# Binding along a strand of a Panagrolaimus SCP domain

An exposed β-strand offers backbone hydrogen bonds, but a partner must displace water to make them and fit its side chains among the polar and hydrophobic groups on either side. This is the problem posed by the target, an SCP domain-containing protein from Panagrolaimus.

Target sequence: MNSNEIENYRREQLDAINYYRQLHGVPSLLLDNKITRDAQAWADHLARIGQLVHSNTNYGENLASGYPLSHVNPATLWYSGVSRINFSNVERSTDCLHFTQIVWKSSKKIGIGISRSSNTGKYYIVANFDPAGNMRGSFAENVPSPLNTNF

Starting minibinder, 73 residues: MTFPPGFFLVVSSRSPDYIEPTIEIRFDEDGELHVESDGEQARFDFFDPDGRLYRVRYDRTVDPRSHTLERLR

Modelled complex:
Amino acid sequence: MNSNEIENYRREQLDAINYYRQLHGVPSLLLDNKITRDAQAWADHLARIGQLVHSNTNYGENLASGYPLSHVNPATLWYSGVSRINFSNVERSTDCLHFTQIVWKSSKKIGIGISRSSNTGKYYIVANFDPAGNMRGSFAENVPSPLNTNF
Amino acid sequence: MTFPPGFFLVVSSRSPDYIEPTIEIRFDEDGELHVESDGEQARFDFFDPDGRLYRVRYDRTVDPRSHTLERLR
């Protein structure tokens, strides 16, 4: 991917995540340049090693990988976990942390990286959130139910 | 077919307090579903490009190759 394609991808994913956040009545995230450089460096690393492993940062971190790119939409993939949530007791639903992170109310900034492995053609996507979501004891106040149930 | 050969998805999330197990799904040249995870049990929901919602389940404690794919919507 060239630099213009990567930047368009970041904007599209940010807009999709912020659309989902709006459905839950939480403020939009801001795309941050430093967090994006960190996420991009990690995505490049993942593409080189061909494995999906988390970084050692203190960000909240969502990872995705897939092929072909036209069938991979990380924002929508992460949001799909909403179907498993019991919003009367969100913290018991710990098997969809990729969803709870993207709607986490107190997260303010996001960085997004994407890299393609030359060896396999697989794409590796990293989204880093600051402050981190998915903090023990804080799920109820940070993961509100959708505002519109006709969805 | 809804899913092209070579289509695959992997996800995971981490915070200071939790690490979500990875799950990988892949459709081979024959259209068969393959599931791998570093967890013993998983449920994973995903949308295809047309907006259809699917659920993958597996349970390695029963059968290492036991998995299902169900369309939810």

All structures and binding outcomes here are computed predictions, not measurements. Each mutant is compared with the parent, the best design so far, and its substitutions carry forward only if it becomes the new parent. Binder residues are spelled out (serine 15), while target residues take three-letter names (Asn134).

## The loop after the first strand, and its neighbours

What happens on changing serine 15 to leucine and glutamate 20 to methionine? These loop residues hydrogen-bond to the Asn134 backbone and to His98, respectively.

Result: The pair is predicted to impair binding. Leucine rests against Leu97, Asn134 and Arg136, and methionine against Asp95, Leu97 and His98. The added packing apparently cannot replace the lost hydrogen bonds.

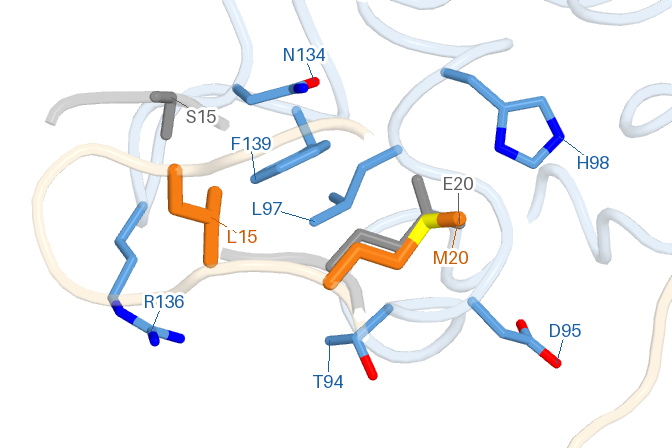
Serine 15 to leucine and glutamate 20 to methionine, old side chains gray and new orange, with target residues including His98 and Asn134 in blue. The close-ups each come from a single predicted structure, whose polar contacts are dashed; the text follows the consensus of the predictions, so the two can differ.

What about tyrosine 18 to histidine with phenylalanine 46 to leucine? The tyrosine lies against Leu97, Arg136 and Phe139, hydrogen-bonding to Arg136; the fourth-strand phenylalanine grazes Leu77 and Ser80.

Result: Predicted binding is sharply impaired. Histidine keeps those neighbours and adds Asn134 but loses the hydrogen bond, while leucine grazes only Leu77. The tyrosine seems the greater loss, though neither substitution is isolated.

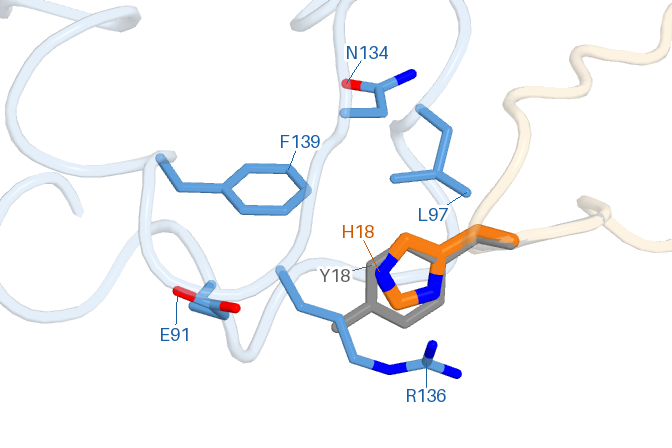
Tyrosine 18 to histidine, near Leu97, Arg136 and Phe139.

In the first strand, valine 11 touches Leu77. How does valine 11 to tryptophan fare?

Result: Predicted binding is about unchanged. The ring reaches His98 as well as Leu77, but aspartate 45 loses its salt bridge to Arg84, perhaps cancelling the gain.

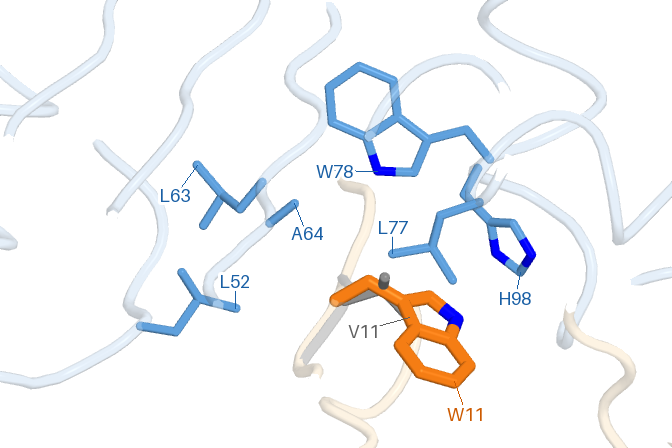
Valine 11 to tryptophan, near Leu77 and His98.

Glutamate 20 lies against Leu97 and hydrogen-bonds to both the backbone and side chain of His98. What does glutamate 20 to phenylalanine do?

Result: It is predicted to impair binding. Like methionine, the ring contacts Asp95, Leu97 and His98 without hydrogen bonding, suggesting that this position needs a polar group.

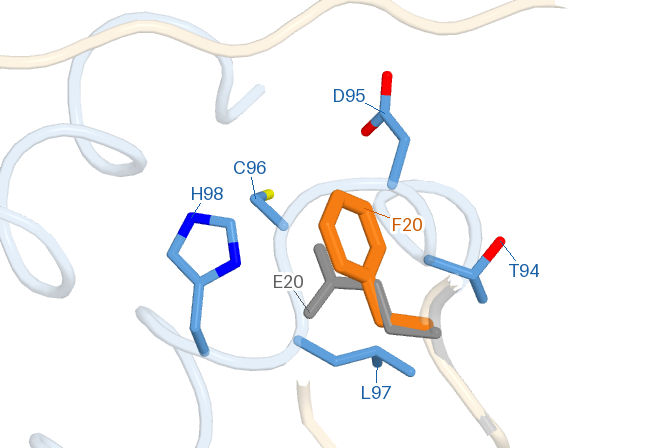
Glutamate 20 to phenylalanine, near Asp95, Leu97 and His98.

## The paired strands and surrounding loops

What follows from phenylalanine 8 to serine with arginine 43 to threonine? The first-strand phenylalanine covers Ser65, Gly66, Tyr67 and Lys122; the fourth-strand arginine touches Arg84 and forms a salt bridge with Asp95.

Result: This mutant is predicted to improve binding and becomes the parent. Serine retains the backbone pairing with Tyr67, threonine's backbone bonds to Arg84, and glutamate 24 gains a salt bridge to Lys122. Uncovering Lys122 or removing a positive charge beside Arg84 could each contribute.

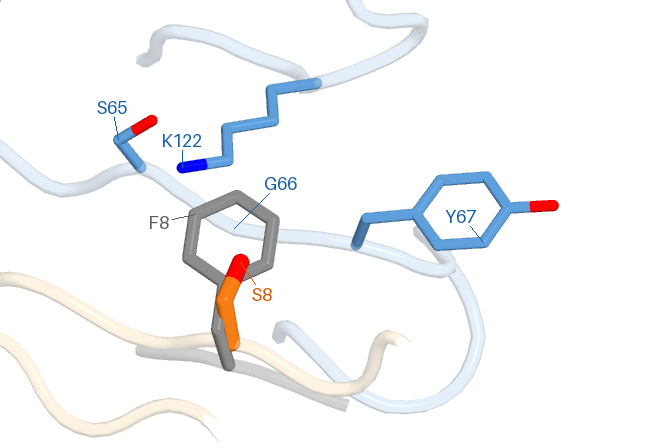
Phenylalanine 8 to serine, near Tyr67 and Lys122.

Serine 13, in the first strand, hydrogen-bonds to Asn62 and the backbones of Glu61 and Leu97. What is the effect of serine 13 to tyrosine?

Result: Modelled binding is impaired. Tyrosine touches more of the target and bonds to Gln101, Gly133 and Asn134, but gives up serine's bonds and probably crowds a tight site.

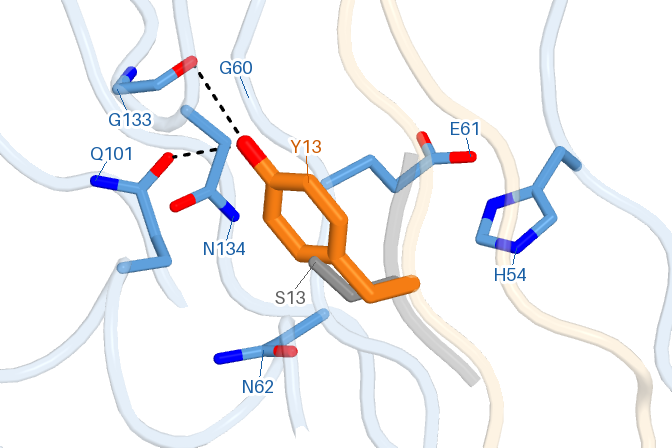
Serine 13 to tyrosine, near Asn62, Gln101 and Asn134.

Serine 15 sits against Asn134, bonded to its backbone. How does serine 15 to histidine compare?

Result: The substitution is predicted to impair binding. Histidine keeps the bond and reaches Phe139, but proline 16 and aspartate 17 lose contacts, as though the larger side chain shifts the loop.

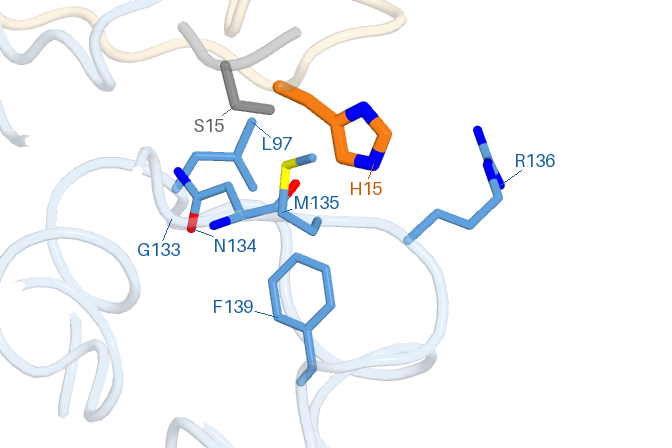
Serine 15 to histidine, near Asn134 and Phe139.

Valine 10 touches Leu52 and pairs its backbone with Ser65. What comes of valine 10 to glycine?

Result: Predicted binding improves, making this the parent. Glycine keeps the pairing and adds a bond to Ser65, while glutamate 24 now meets Leu52. Although glycine usually weakens strands, removing the side chain may let the proteins settle closer.

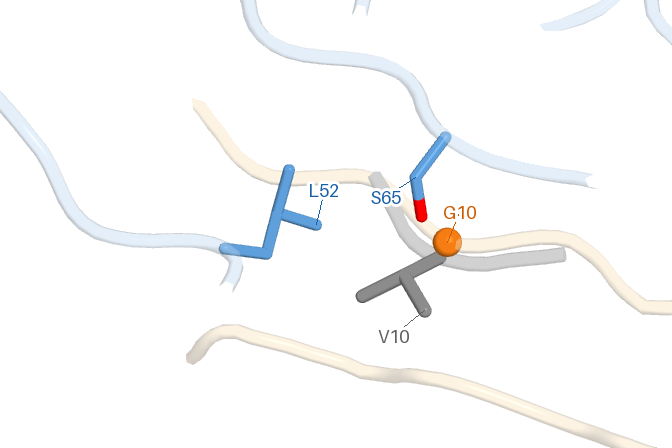
Valine 10 to glycine, near Leu52 and Ser65.

What if serine 12 to phenylalanine accompanies aspartate 17 to leucine? The serine hydrogen-bonds to His54 and pairs with Leu63; the loop aspartate touches Met135 and bonds to the Arg136 backbone.

Result: Together they are predicted to impair binding severely. Phenylalanine keeps the pairing and contacts Val53, His54 and Leu63, while leucine retains only Met135. Losing the bonds to His54 and Arg136 is a likely cause, with each share unknown.

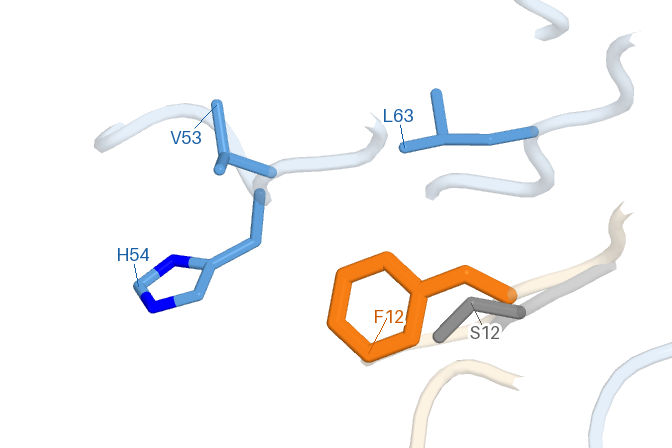
Serine 12 to phenylalanine, near Val53, His54 and Leu63.

Arginine 65 occupies a binder loop with no lasting target contact. What does arginine 65 to proline do?

Result: It is predicted to improve binding and joins the parent. Proline makes no lasting contact either, and scattered changes elsewhere offer no clear explanation. It may stiffen the loop.

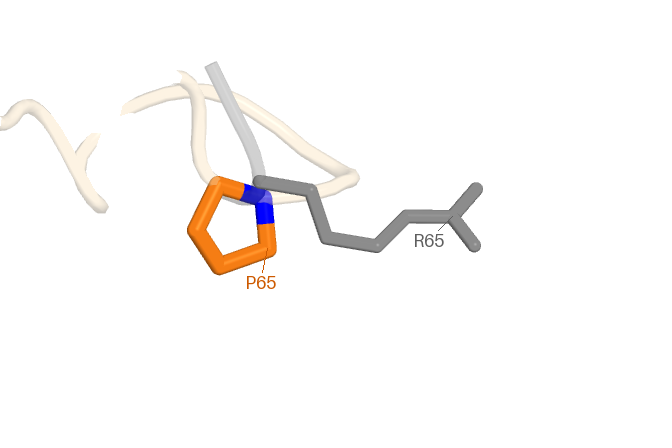
Arginine 65 to proline, with no target residue close enough to draw.

Glycine 10 now meets only Ser65, backbone to backbone. How does glycine 10 to isoleucine fare?

Result: Isoleucine is predicted to impair binding. It touches Leu52, while glutamate 24 loses that contact and serine 12 stops packing against Leu63. As with valine, a branched side chain seems to obstruct the fit.

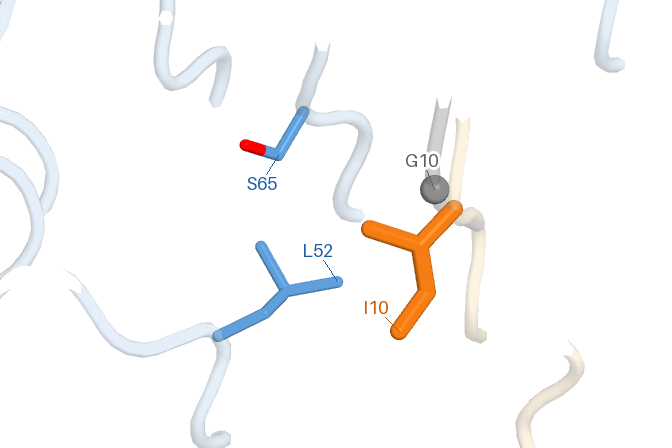
Glycine 10 to isoleucine, near Leu52 and Ser65.

## The contact loop and the helix-facing side

What happens with serine 15 to asparagine and tyrosine 18 to arginine? The serine bonds to Asn134; the tyrosine now bonds to Glu91 and lies against Thr94, Leu97, Arg136 and Phe139.

Result: Computed binding is impaired. Asparagine adds a bond to the Gly133 backbone, but arginine keeps only Leu97 and Phe139. Replacing a ring with a positive charge near Arg136 may be costly, as may enlarging position 15.

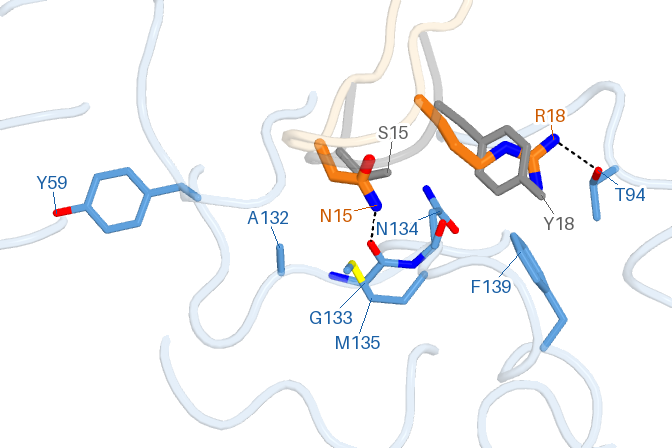
Serine 15 to asparagine and tyrosine 18 to arginine, near Asn134 and Phe139.

And serine 15 to glutamine with aspartate 45 to valine? The serine holds Asn134, while the fourth-strand aspartate contacts Ser80 and hydrogen-bonds to Ser83.

Result: The mutant is predicted to impair binding greatly. Valine keeps Ser80 but cannot make the Ser83 bond. Glutamine keeps Asn134 and adds Leu97, yet neighbouring loop contacts fall away, as with histidine. Both substitutions may contribute.

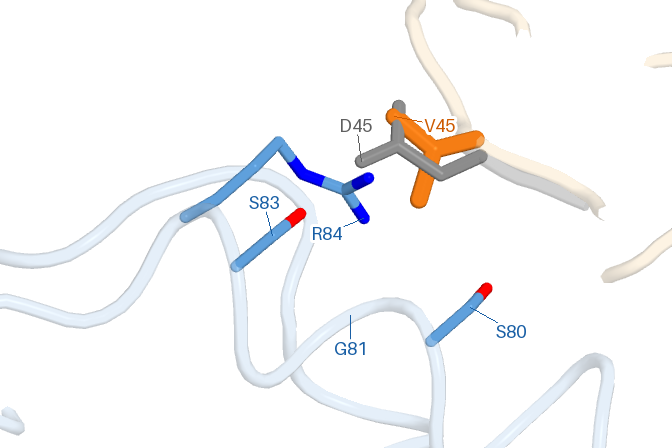
Aspartate 45 to valine, near Ser80 and Ser83.

Valine 11 now rests against Leu77 and His98. What follows from valine 11 to proline?

Result: Predicted binding is drastically impaired, and no bound arrangement can be modelled reliably. Proline lacks an amide hydrogen and restricts the backbone, so it probably distorts the pairing strand in a way tryptophan does not.

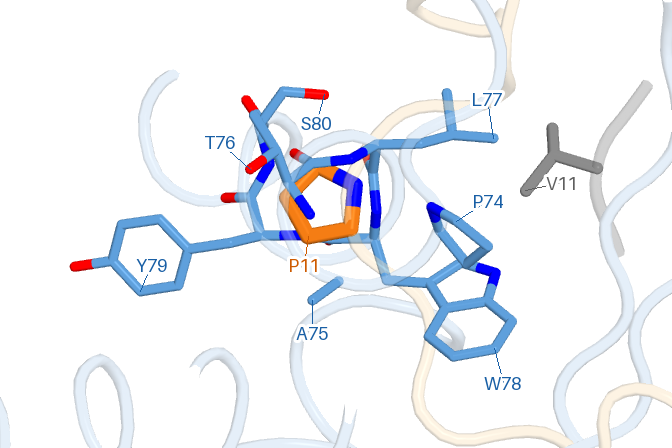
Valine 11 to proline, laid onto the parent's pose near Leu77 and Trp78.

## Around His71 and Leu77

What do phenylalanine 7 to tyrosine and leucine 9 to glutamate do together? The loop phenylalanine touches His71; the first-strand leucine touches Val72 and Leu77.

Result: They are predicted to impair binding. Tyrosine keeps His71, but glutamate only skims the target. A carboxylate in a hydrophobic patch is the likelier problem.

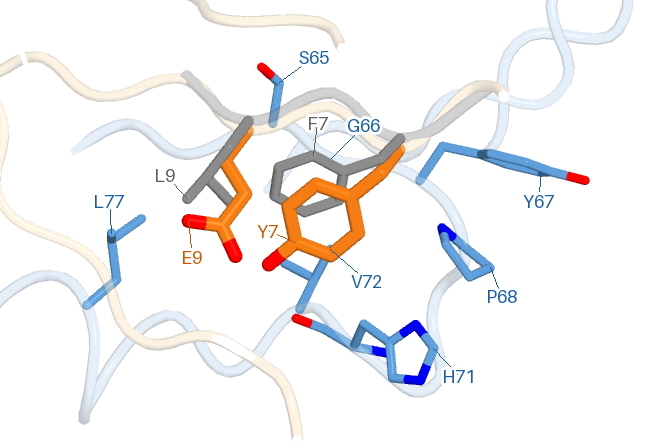
Phenylalanine 7 to tyrosine and leucine 9 to glutamate, near His71, Val72 and Leu77.

Proline 4, in the opening loop, contacts Pro68 and His71. How does proline 4 to isoleucine compare?

Result: Modelled binding stays about level. Isoleucine keeps only Pro68, suggesting that this position's contact with His71 matters little.

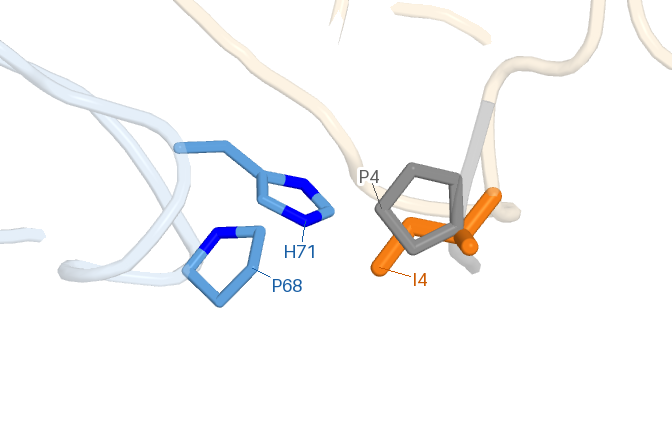
Proline 4 to isoleucine, near Pro68 and His71.

What about phenylalanine 7 to tyrosine with phenylalanine 44 to leucine? The former ring touches His71 and the latter, in the fourth strand, Leu77.

Result: Little change in binding is predicted. Tyrosine again keeps His71, while leucine just brushes Leu77 and Arg84. Unless the effects cancel, both are tolerated, which further implicates glutamate 9 in the earlier pair.

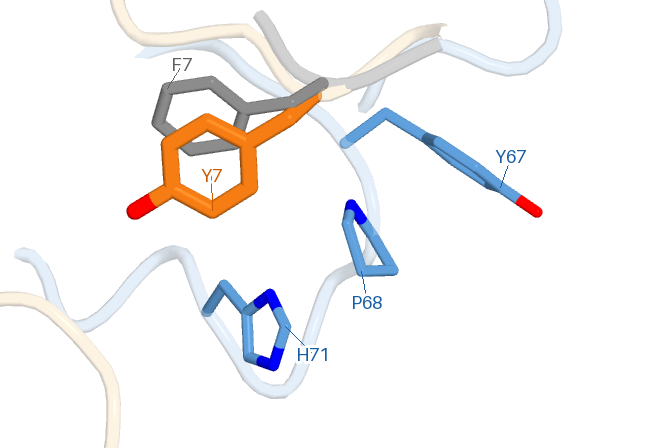
Phenylalanine 7 to tyrosine, near Tyr67, Pro68 and His71.

With proline 4 still against Pro68 and His71, what does proline 4 to glutamate do?

Result: Predicted binding is essentially unchanged. Glutamate only grazes Pro68, so this position appears peripheral.

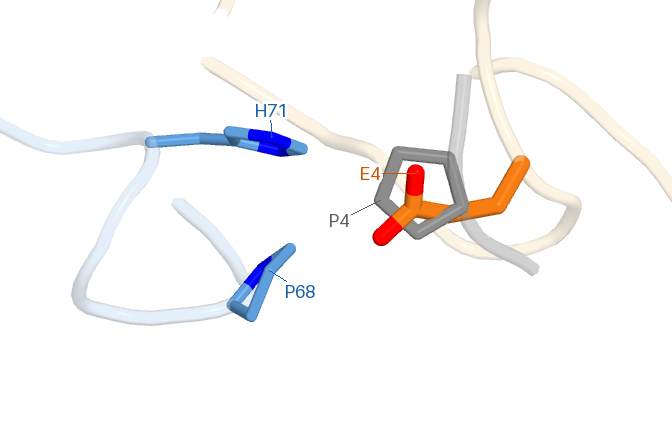
Proline 4 to glutamate, near Pro68 and His71.

Phenylalanine 44 leans on Leu77. What comes of phenylalanine 44 to tryptophan?

Result: The larger ring is predicted to impair binding. It makes only glancing contact with Leu77 and His98, while valine 11 loses Leu77 and aspartate 45 stops packing against Ser80. Its bulk probably displaces its neighbours.

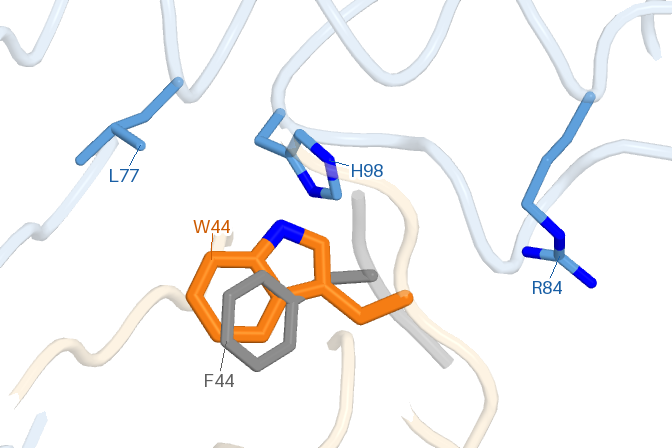
Phenylalanine 44 to tryptophan, near Leu77, Arg84 and His98.

## The whole interface

The best design combines phenylalanine 8 to serine, valine 10 to glycine, arginine 43 to threonine and arginine 65 to proline. Together these are predicted to improve binding greatly over the start, with a confidently modelled interface.

Final sequence: MTFPPGFSLGVSSRSPDYIEPTIEIRFDEDGELHVESDGEQATFDFFDPDGRLYRVRYDRTVDPPSHTLERLR

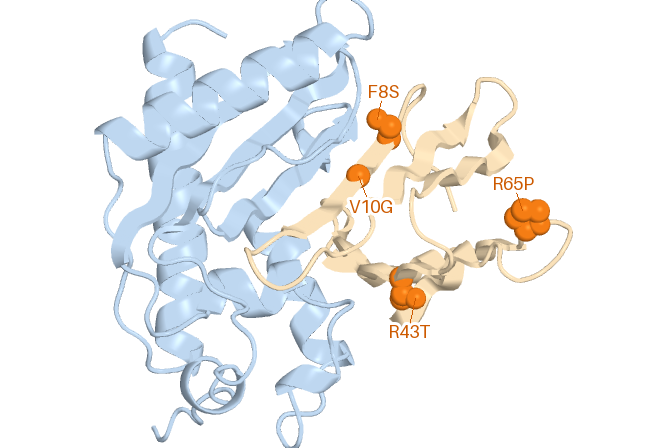
The final complex, target pale blue and binder pale orange, with side chains that differ from the start as orange spheres.

The predictions favor a binder strand whose positions 8, 10, 12 and 14 pair with the backbones of Tyr67, Ser65, Leu63 and Glu61. They favor glycine at 10, small hydrogen-bonding side chains at 13 and 15 and probably at 8 and 12, and hydrophobic residues at 9, 11 and 44 facing Leu77. Glutamate 20 supplies bonds to His98, and paired substitutions suggest keeping aspartate 17, tyrosine 18, threonine 43 and aspartate 45. Position 4 is permissive, and proline is preferred at 65, away from the interface.

They disfavor proline within the pairing strand, extra bulk at 10, 13, 15 or 44, probably charge at 9, and trading well-placed hydrogen bonds for more hydrophobic contact.